The target was a bacterial thioredoxin, a member of a family of small proteins that carry out thiol-disulfide exchange. The binder was a 117-residue nanobody, and its site on the target took in one face of a helix, the neighbouring loops and a little of a strand. All structures and binding outcomes here were computed, and none should be taken as an experimental measurement.

Target sequence: MSKSVMFFKSKSCPNCKQVEPVFNETIKHYKDNISATTVDITEDVQKAIDNGVMSVPTLIFFKDDIEVKRLTGVVPKDKIIQVIEGL

Starting nanobody: QVQLQESGGGLVQPGGSLRLSCAASGSIDSSNAVGWYRQAPGKQREPVAISFIFGETVYAEPVKGRFTISRDNAQNKVYLQMNSLKPEDTAVYYCWLRRRSSRPISWGQGTQVTVSS

Predicted complex (target, then binder):
Amino acid sequence: MSKSVMFFKSKSCPNCKQVEPVFNETIKHYKDNISATTVDITEDVQKAIDNGVMSVPTLIFFKDDIEVKRLTGVVPKDKIIQVIEGL
Amino acid sequence: QVQLQESGGGLVQPGGSLRLSCAASGSIDSSNAVGWYRQAPGKQREPVAISFIFGETVYAEPVKGRFTISRDNAQNKVYLQMNSLKPEDTAVYYCWLRRRSSRPISWGQGTQVTVSS
Repeated sequence: MSKSVMFFKSKSCPNCKQVEPVFNETIKHYKDNISATTVDITEDVQKAIDNGVMSVPTLIFFKDDIEVKRLTGVVPKDKIIQVIEGL
Repeated sequence: QVQLQESGGGLVQPGGSLRLSCAASGSIDSSNAVGWYRQAPGKQREPVAISFIFGETVYAEPVKGRFTISRDNAQNKVYLQMNSLKPEDTAVYYCWLRRRSSRPISWGQGTQVTVSS
């Protein structure tokens, strides 16, 4: 069973600056359970489009390469944990 | 169901400018993502400029600083201002719209841009 999360951001995004440190700290506690990829949409716009990303920040959670949840905007740590543990 | 119609293409000399327009048959608002793709002969369709919701805009590297995407939501239009055009910009340009992450992209019919001396 594989679990992964993609974090879509941009360098100029104020909400991304709020969420990114929270996301990074949260993922450290789960690094043996979930793989994480960060995508800067200014560097890879095609990946954002292919995943239906409409805004940043966006977190997309996958189980066995199937998307099961996405979170957009400023997301608190406990919400990220809740989604990870439900995978 | 949104129909999209591009206009403003044509033949232009290198260094010239064009402004493409895309008219939508339905409303466009700030909760929609809009953008422009292009397809040159013999190549795959590639992104040019994307306007995401909440104001984030992204440009492909070959067009950064030369092209500007904008929109007029009151008139249901999307624009692409193309300056300093190069022969490499020759392509059919398509506008697109996505209303929600879970909905398919709506595509326009395309407008030809030819940059040649």

Numbering runs sequentially along each chain, without an antibody numbering scheme. The target's helix supplied V45, Q46, A48 and I49 to the site, and its strand supplied R70. Its loops added S10, S12, C13, I41, T42 and the stretch G52, V53, M54, S55 and V56.

In the starting model, the nanobody met the helix with framework residues Y37 and P47, along with I50 and V58 of CDR2 and W96 of CDR3. All three CDRs reached the target's M54. Each mutant carried one replacement and was compared with the current lead, which at first was the starting nanobody.

R98N, in CDR3, came out far behind in the prediction. The arginine had donated a hydrogen bond to the backbone of the target's I49 and rested against M54. The mutant could not be placed on the target with confidence. Asparagine can also donate hydrogen bonds, but it probably lacked the reach to do both jobs.

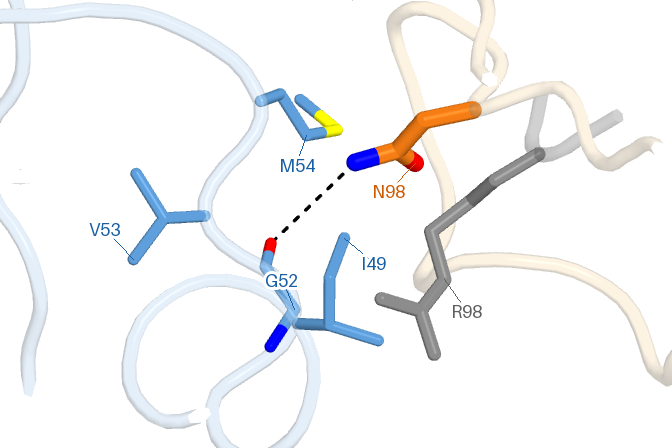
R98N beside target I49, G52, V53 and M54, with the old side chain in gray, the new one in orange and target residues in blue. Throughout, dashed lines are the polar contacts of just the one model drawn; the text goes by what most predictions agree on, which may be fewer bonds.

S101G, also in CDR3, was expected to be a much weaker binder. The serine had sat against the target's G52, whereas the glycine mutant had no reliable bound model. Removing the side chain may have cost that small contact and made the loop more flexible.

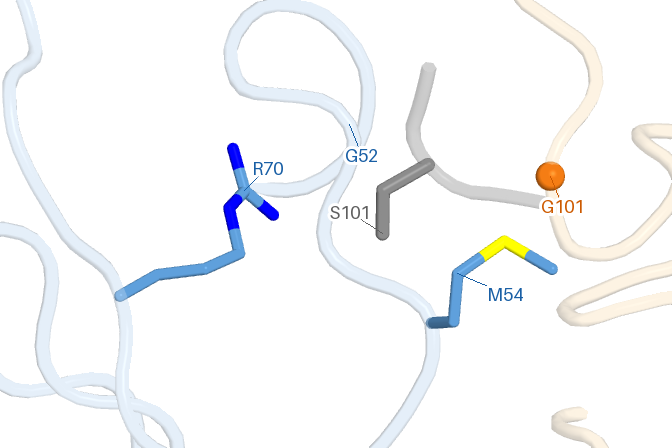
S101G laid onto the earlier design's pose, near target G52, M54 and R70.

With F52Y in CDR2, the prediction fell far behind. The phenylalanine had nestled among the target's I41, V45, V53 and M54, and with tyrosine the binding arrangement became uncertain. The only addition was a hydroxyl group, which suggested that this greasy pocket had little room for it or no way to satisfy it.

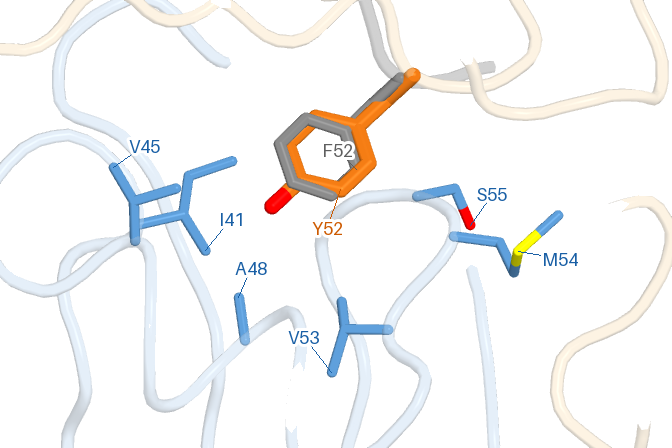
F52Y among target I41, V45, A48, V53, M54 and S55.

S31I, in CDR1, also finished well behind in the prediction. The serine had only grazed the target's M54, and no dependable complex emerged with isoleucine. So faint a contact did not explain so large a loss, though a branched side chain might have disturbed the loop.

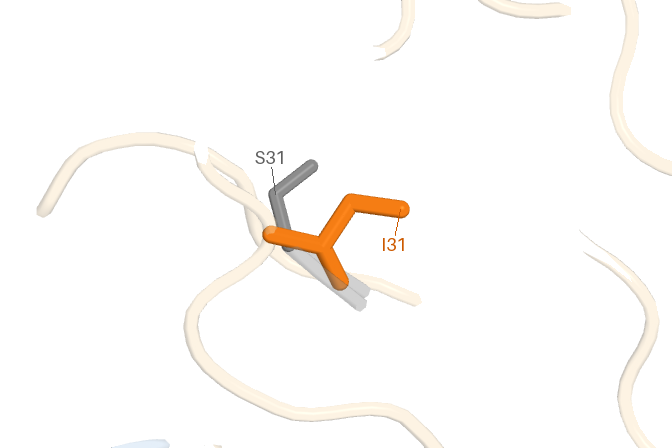
S31I, with no target residue close enough to be drawn.

S101W was expected to be a weaker binder than the current lead. It put the largest side chain where serine had met the target's G52, and the resulting model was too uncertain to read contacts from. The indole ring may have been hard to accommodate so close to the target's backbone.

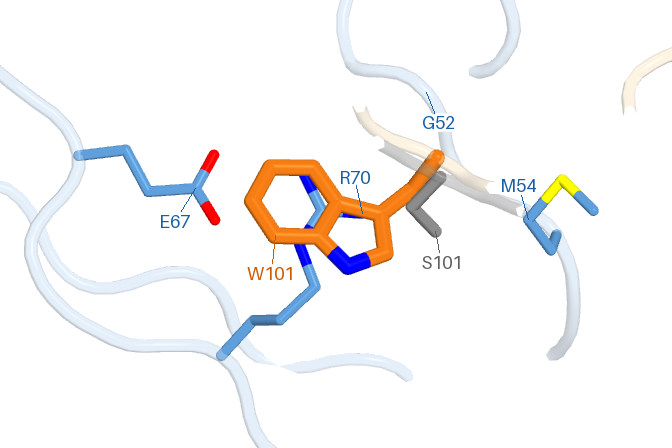
S101W near target G52, M54, E67 and R70.

S101A came out far ahead in the prediction and became the current lead. Alanine lay against the target's G52 just as serine had, so no new contact accounted for the gain. A plausible reading was that a methyl group kept the close fit, spared the cost of burying a hydroxyl and restrained the loop more than glycine could.

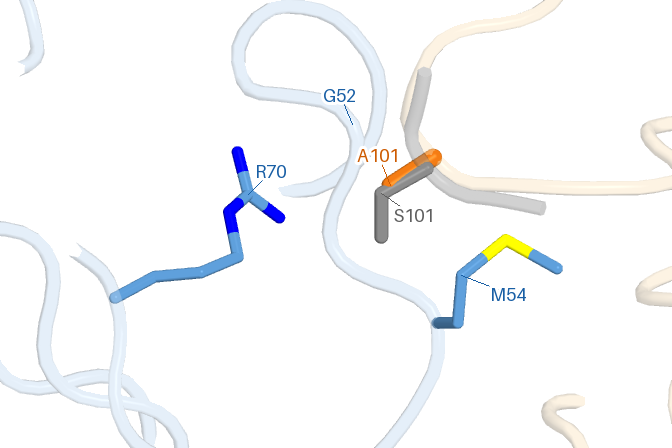
S101A near target G52, M54 and R70.

F52I, made on this new background, was expected to be a far weaker binder. The aromatic ring that had spanned the target's I41, V45, V53 and M54 gave way to a shorter, branched side chain, and no trustworthy placement was found. Hydrophobicity alone was apparently not enough, and the pocket seemed to need the ring's flat shape.

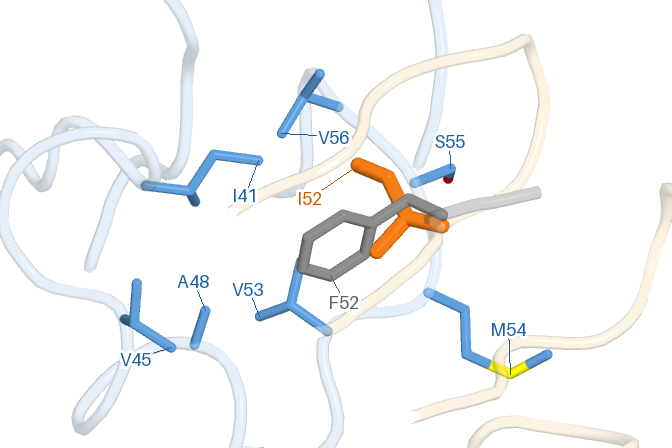
F52I among target I41, V45, A48, V53, M54, S55 and V56.

E56T, in CDR2, came out about level in the prediction. In the current lead, the glutamate hydrogen-bonded to the target's S10 and S12 and lay against S10 and V56. Threonine lost both bonds and merely brushed I41 and V56. Those bonds may have been worth little overall, as is common when water can serve as an alternative partner.

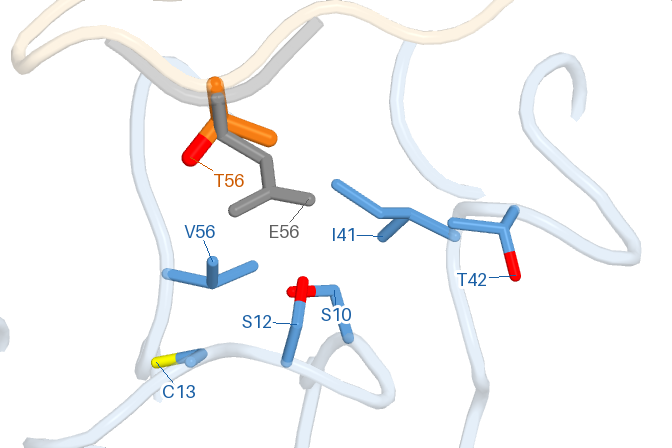
E56T near target S10, S12, C13, I41, T42 and V56.

E56L likewise left predicted binding about the same. Leucine gave up the bonds to the target's two serines and settled against its I41 and V56. Charged, small polar and hydrophobic side chains had all fared similarly, so the position looked permissive. The current lead kept its glutamate.

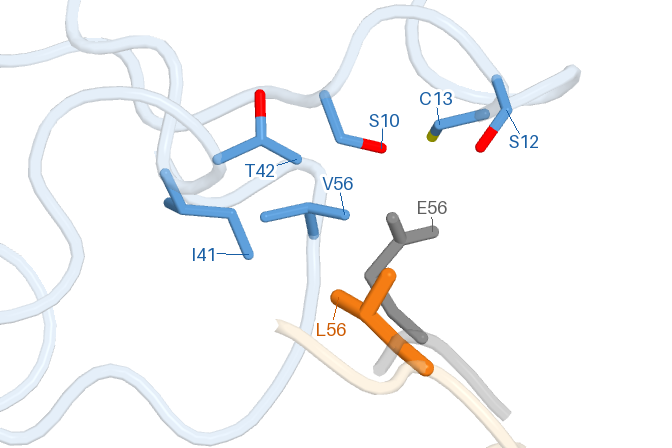
E56L near target S10, S12, C13, I41, T42 and V56.

I53L, in CDR2, was expected to be a stronger binder and took over as the current lead. Isoleucine had touched the target's M54 and S55 while forming a backbone-to-backbone hydrogen bond with M54. Leucine kept that bond and the packing on M54 but no longer leaned on S55, and the nanobody's E56 lost its bond to S12. These losses did not explain the gain. Moving the branch point away from the backbone may have let the side chain sit more comfortably against the methionine.

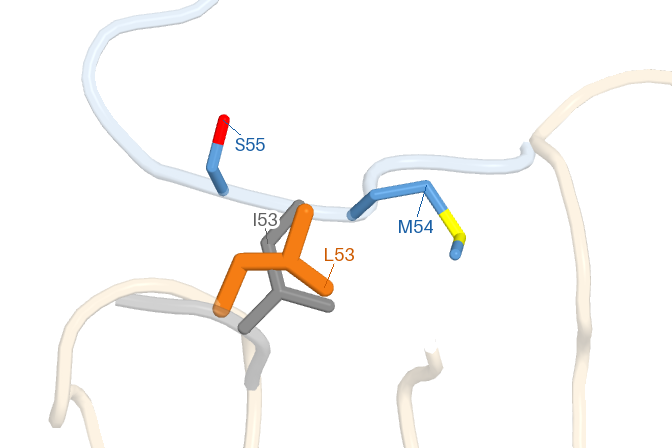
I53L beside target M54 and S55.

L53D dropped far behind in the prediction. Leucine had covered the target's M54 with a nonpolar surface, and the aspartate mutant gave no convincing complex. A short, charged side chain was probably a poor neighbour for methionine, and it would have been costly to strip of water beside the backbone hydrogen bond.

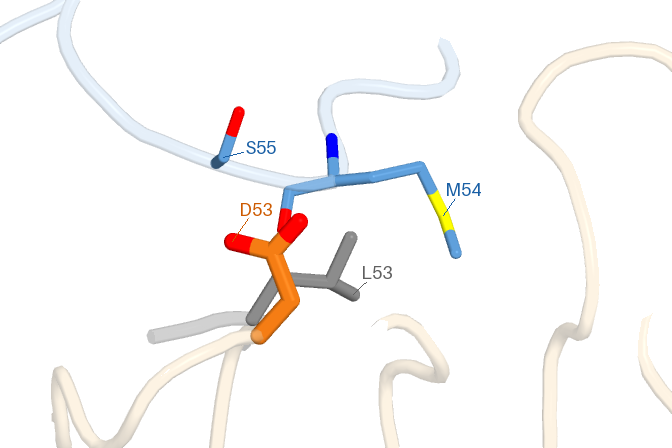
L53D beside target M54 and S55.

R98V was expected to be a much weaker binder. Valine had no side-chain donor to take over arginine's bond to the backbone of the target's I49, and far less length to lay along M54. Its position on the target remained unresolved. Taken with R98N, this suggested a need for both a long chain and a donor at its tip.

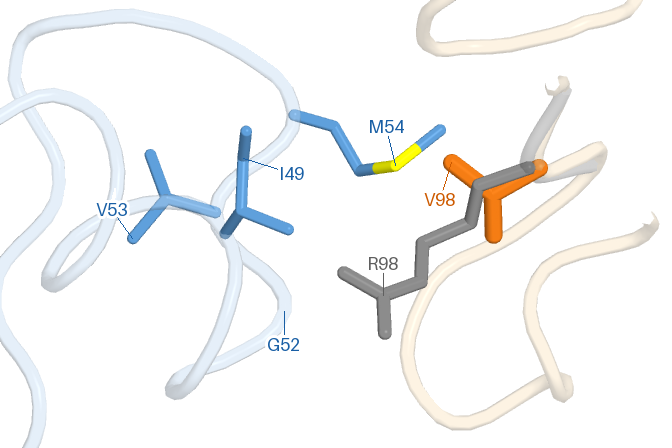
R98V laid onto the earlier design's pose, near target I49, G52, V53 and M54.

The prediction put A101Q far behind the current lead. In that lead's model, alanine only lightly touched the target's G52, M54 and R70, and with glutamine no clear binding arrangement appeared. The position seemed to favor a small nonpolar group. Size was unlikely to be the whole story, since the bulkier tryptophan had cost less, albeit against a different lead.

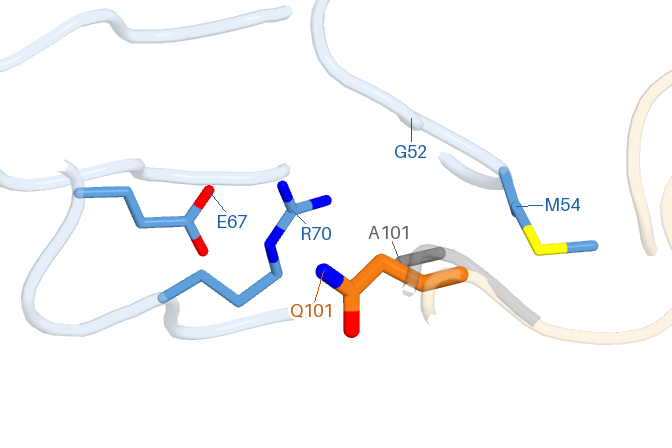
A101Q near target G52, M54, E67 and R70.

A33V, in CDR1, came out ahead in the prediction and was carried forward alongside A101 and L53. Both alanine and valine rested on the target's M54, and valine's two extra methyl groups probably filled the space around it more fully. Elsewhere, the nanobody's E56 regained its bond to S12 and lost a contact with I41, although the earlier replacements at that position argued against giving this much weight.

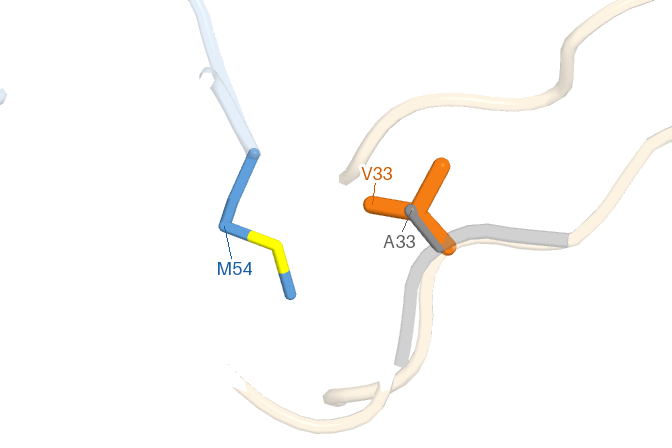
A33V beside target M54.

F54H, in CDR2, made no real difference to the prediction and was not kept. Phenylalanine had lain against the target's S55, which histidine only skimmed. That contact appeared to contribute little, or else a smaller, more polar ring was an adequate substitute next to a serine.

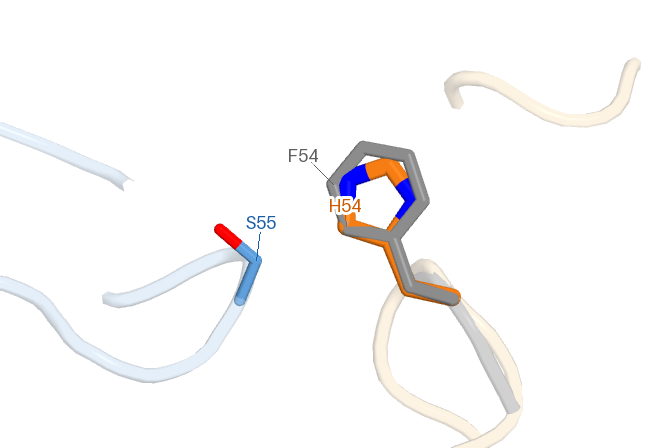
F54H beside target S55.

T57L, also in CDR2, was predicted to bind about as well as the current lead. Neither threonine nor leucine made a lasting contact with the target, so the added hydrophobic surface presumably had nothing to engage. The threonine stayed.

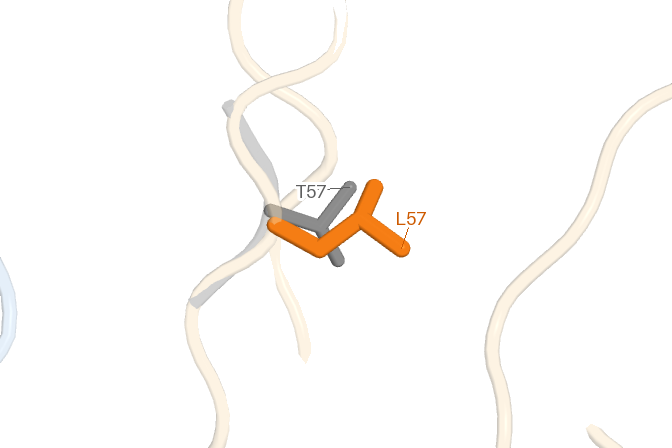
T57L, with no target residue close enough to be drawn.

F52R was expected to be a far weaker binder. In the current lead, the phenylalanine touched the target's I41, V45, A48, V53 and M54, and with arginine the complex could not be modelled reliably. A positive charge would have been expensive to bury among these nonpolar side chains.

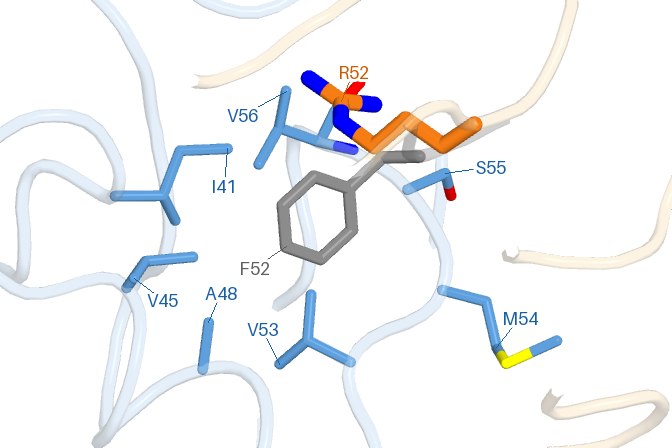
F52R laid onto the earlier design's pose, among target I41, V45, A48, V53, M54, S55 and V56.

F52W came out far behind in the prediction as well, though its contacts could be read. Tryptophan still touched the target's I41, A48, V53 and M54 but lost V45. The nanobody's I50 also came away from I49, and its V58 from V45. The larger ring seemed to wedge its neighbours off the helix, in keeping with a pocket closely matched to phenylalanine.

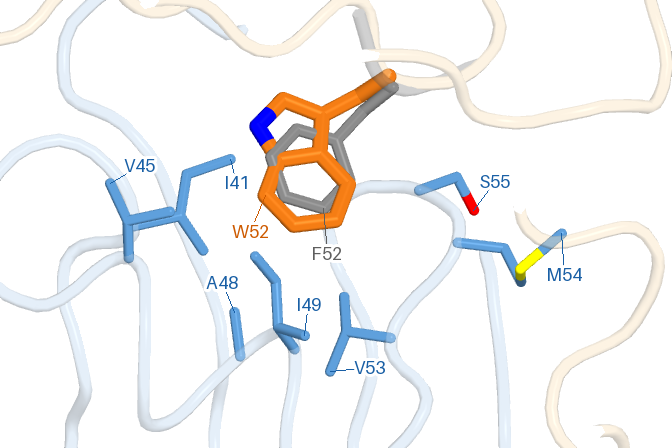
F52W among target I41, V45, A48, I49, V53, M54 and S55.

The best design overall combined S101A, I53L and A33V. It was expected to be a much stronger binder than the starting nanobody, and its modelled interface was a confident one.

Final nanobody: QVQLQESGGGLVQPGGSLRLSCAASGSIDSSNVVGWYRQAPGKQREPVAISFLFGETVYAEPVKGRFTISRDNAQNKVYLQMNSLKPEDTAVYYCWLRRRASRPISWGQGTQVTVSS

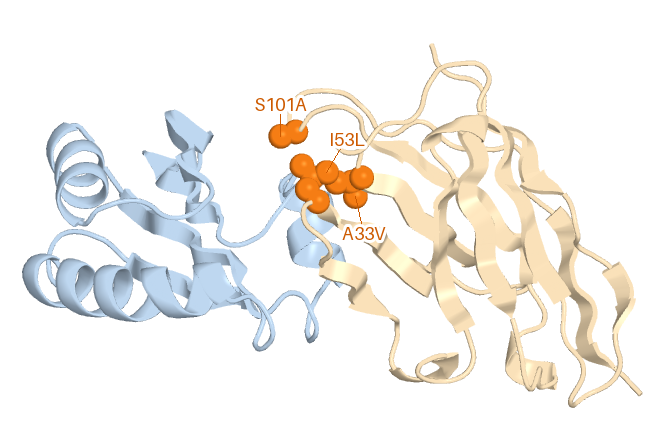
The whole final complex, with the target in pale blue, the binder in pale orange and the side chains that differ from the start as orange spheres.

For this target, the predictions favored a close nonpolar fit around M54 and the adjacent helix. On the nanobody, that meant phenylalanine at 52 in the hydrophobic pocket, valine at 33 and leucine at 53 against the methionine, and a backbone hydrogen bond from position 53 to that same residue. They also favored arginine at 98, long enough to reach the backbone of the target's I49, and alanine at 101 against its G52.

The nanobody's Y37, P47, I50, V58 and W96 covered the helix side of the site, with Y37 hydrogen-bonding to the target's Q46, but none of these was varied. Positions 54, 56 and 57 accepted the replacements tried without a clear gain. The predictions disfavored a larger, more polar or nonaromatic residue at 52, aspartate at 53, shorter side chains at 98, glycine or large residues at 101, and isoleucine at 31. Every predicted gain came from a conservative replacement that put a small or medium-sized nonpolar side chain at a contact already in place.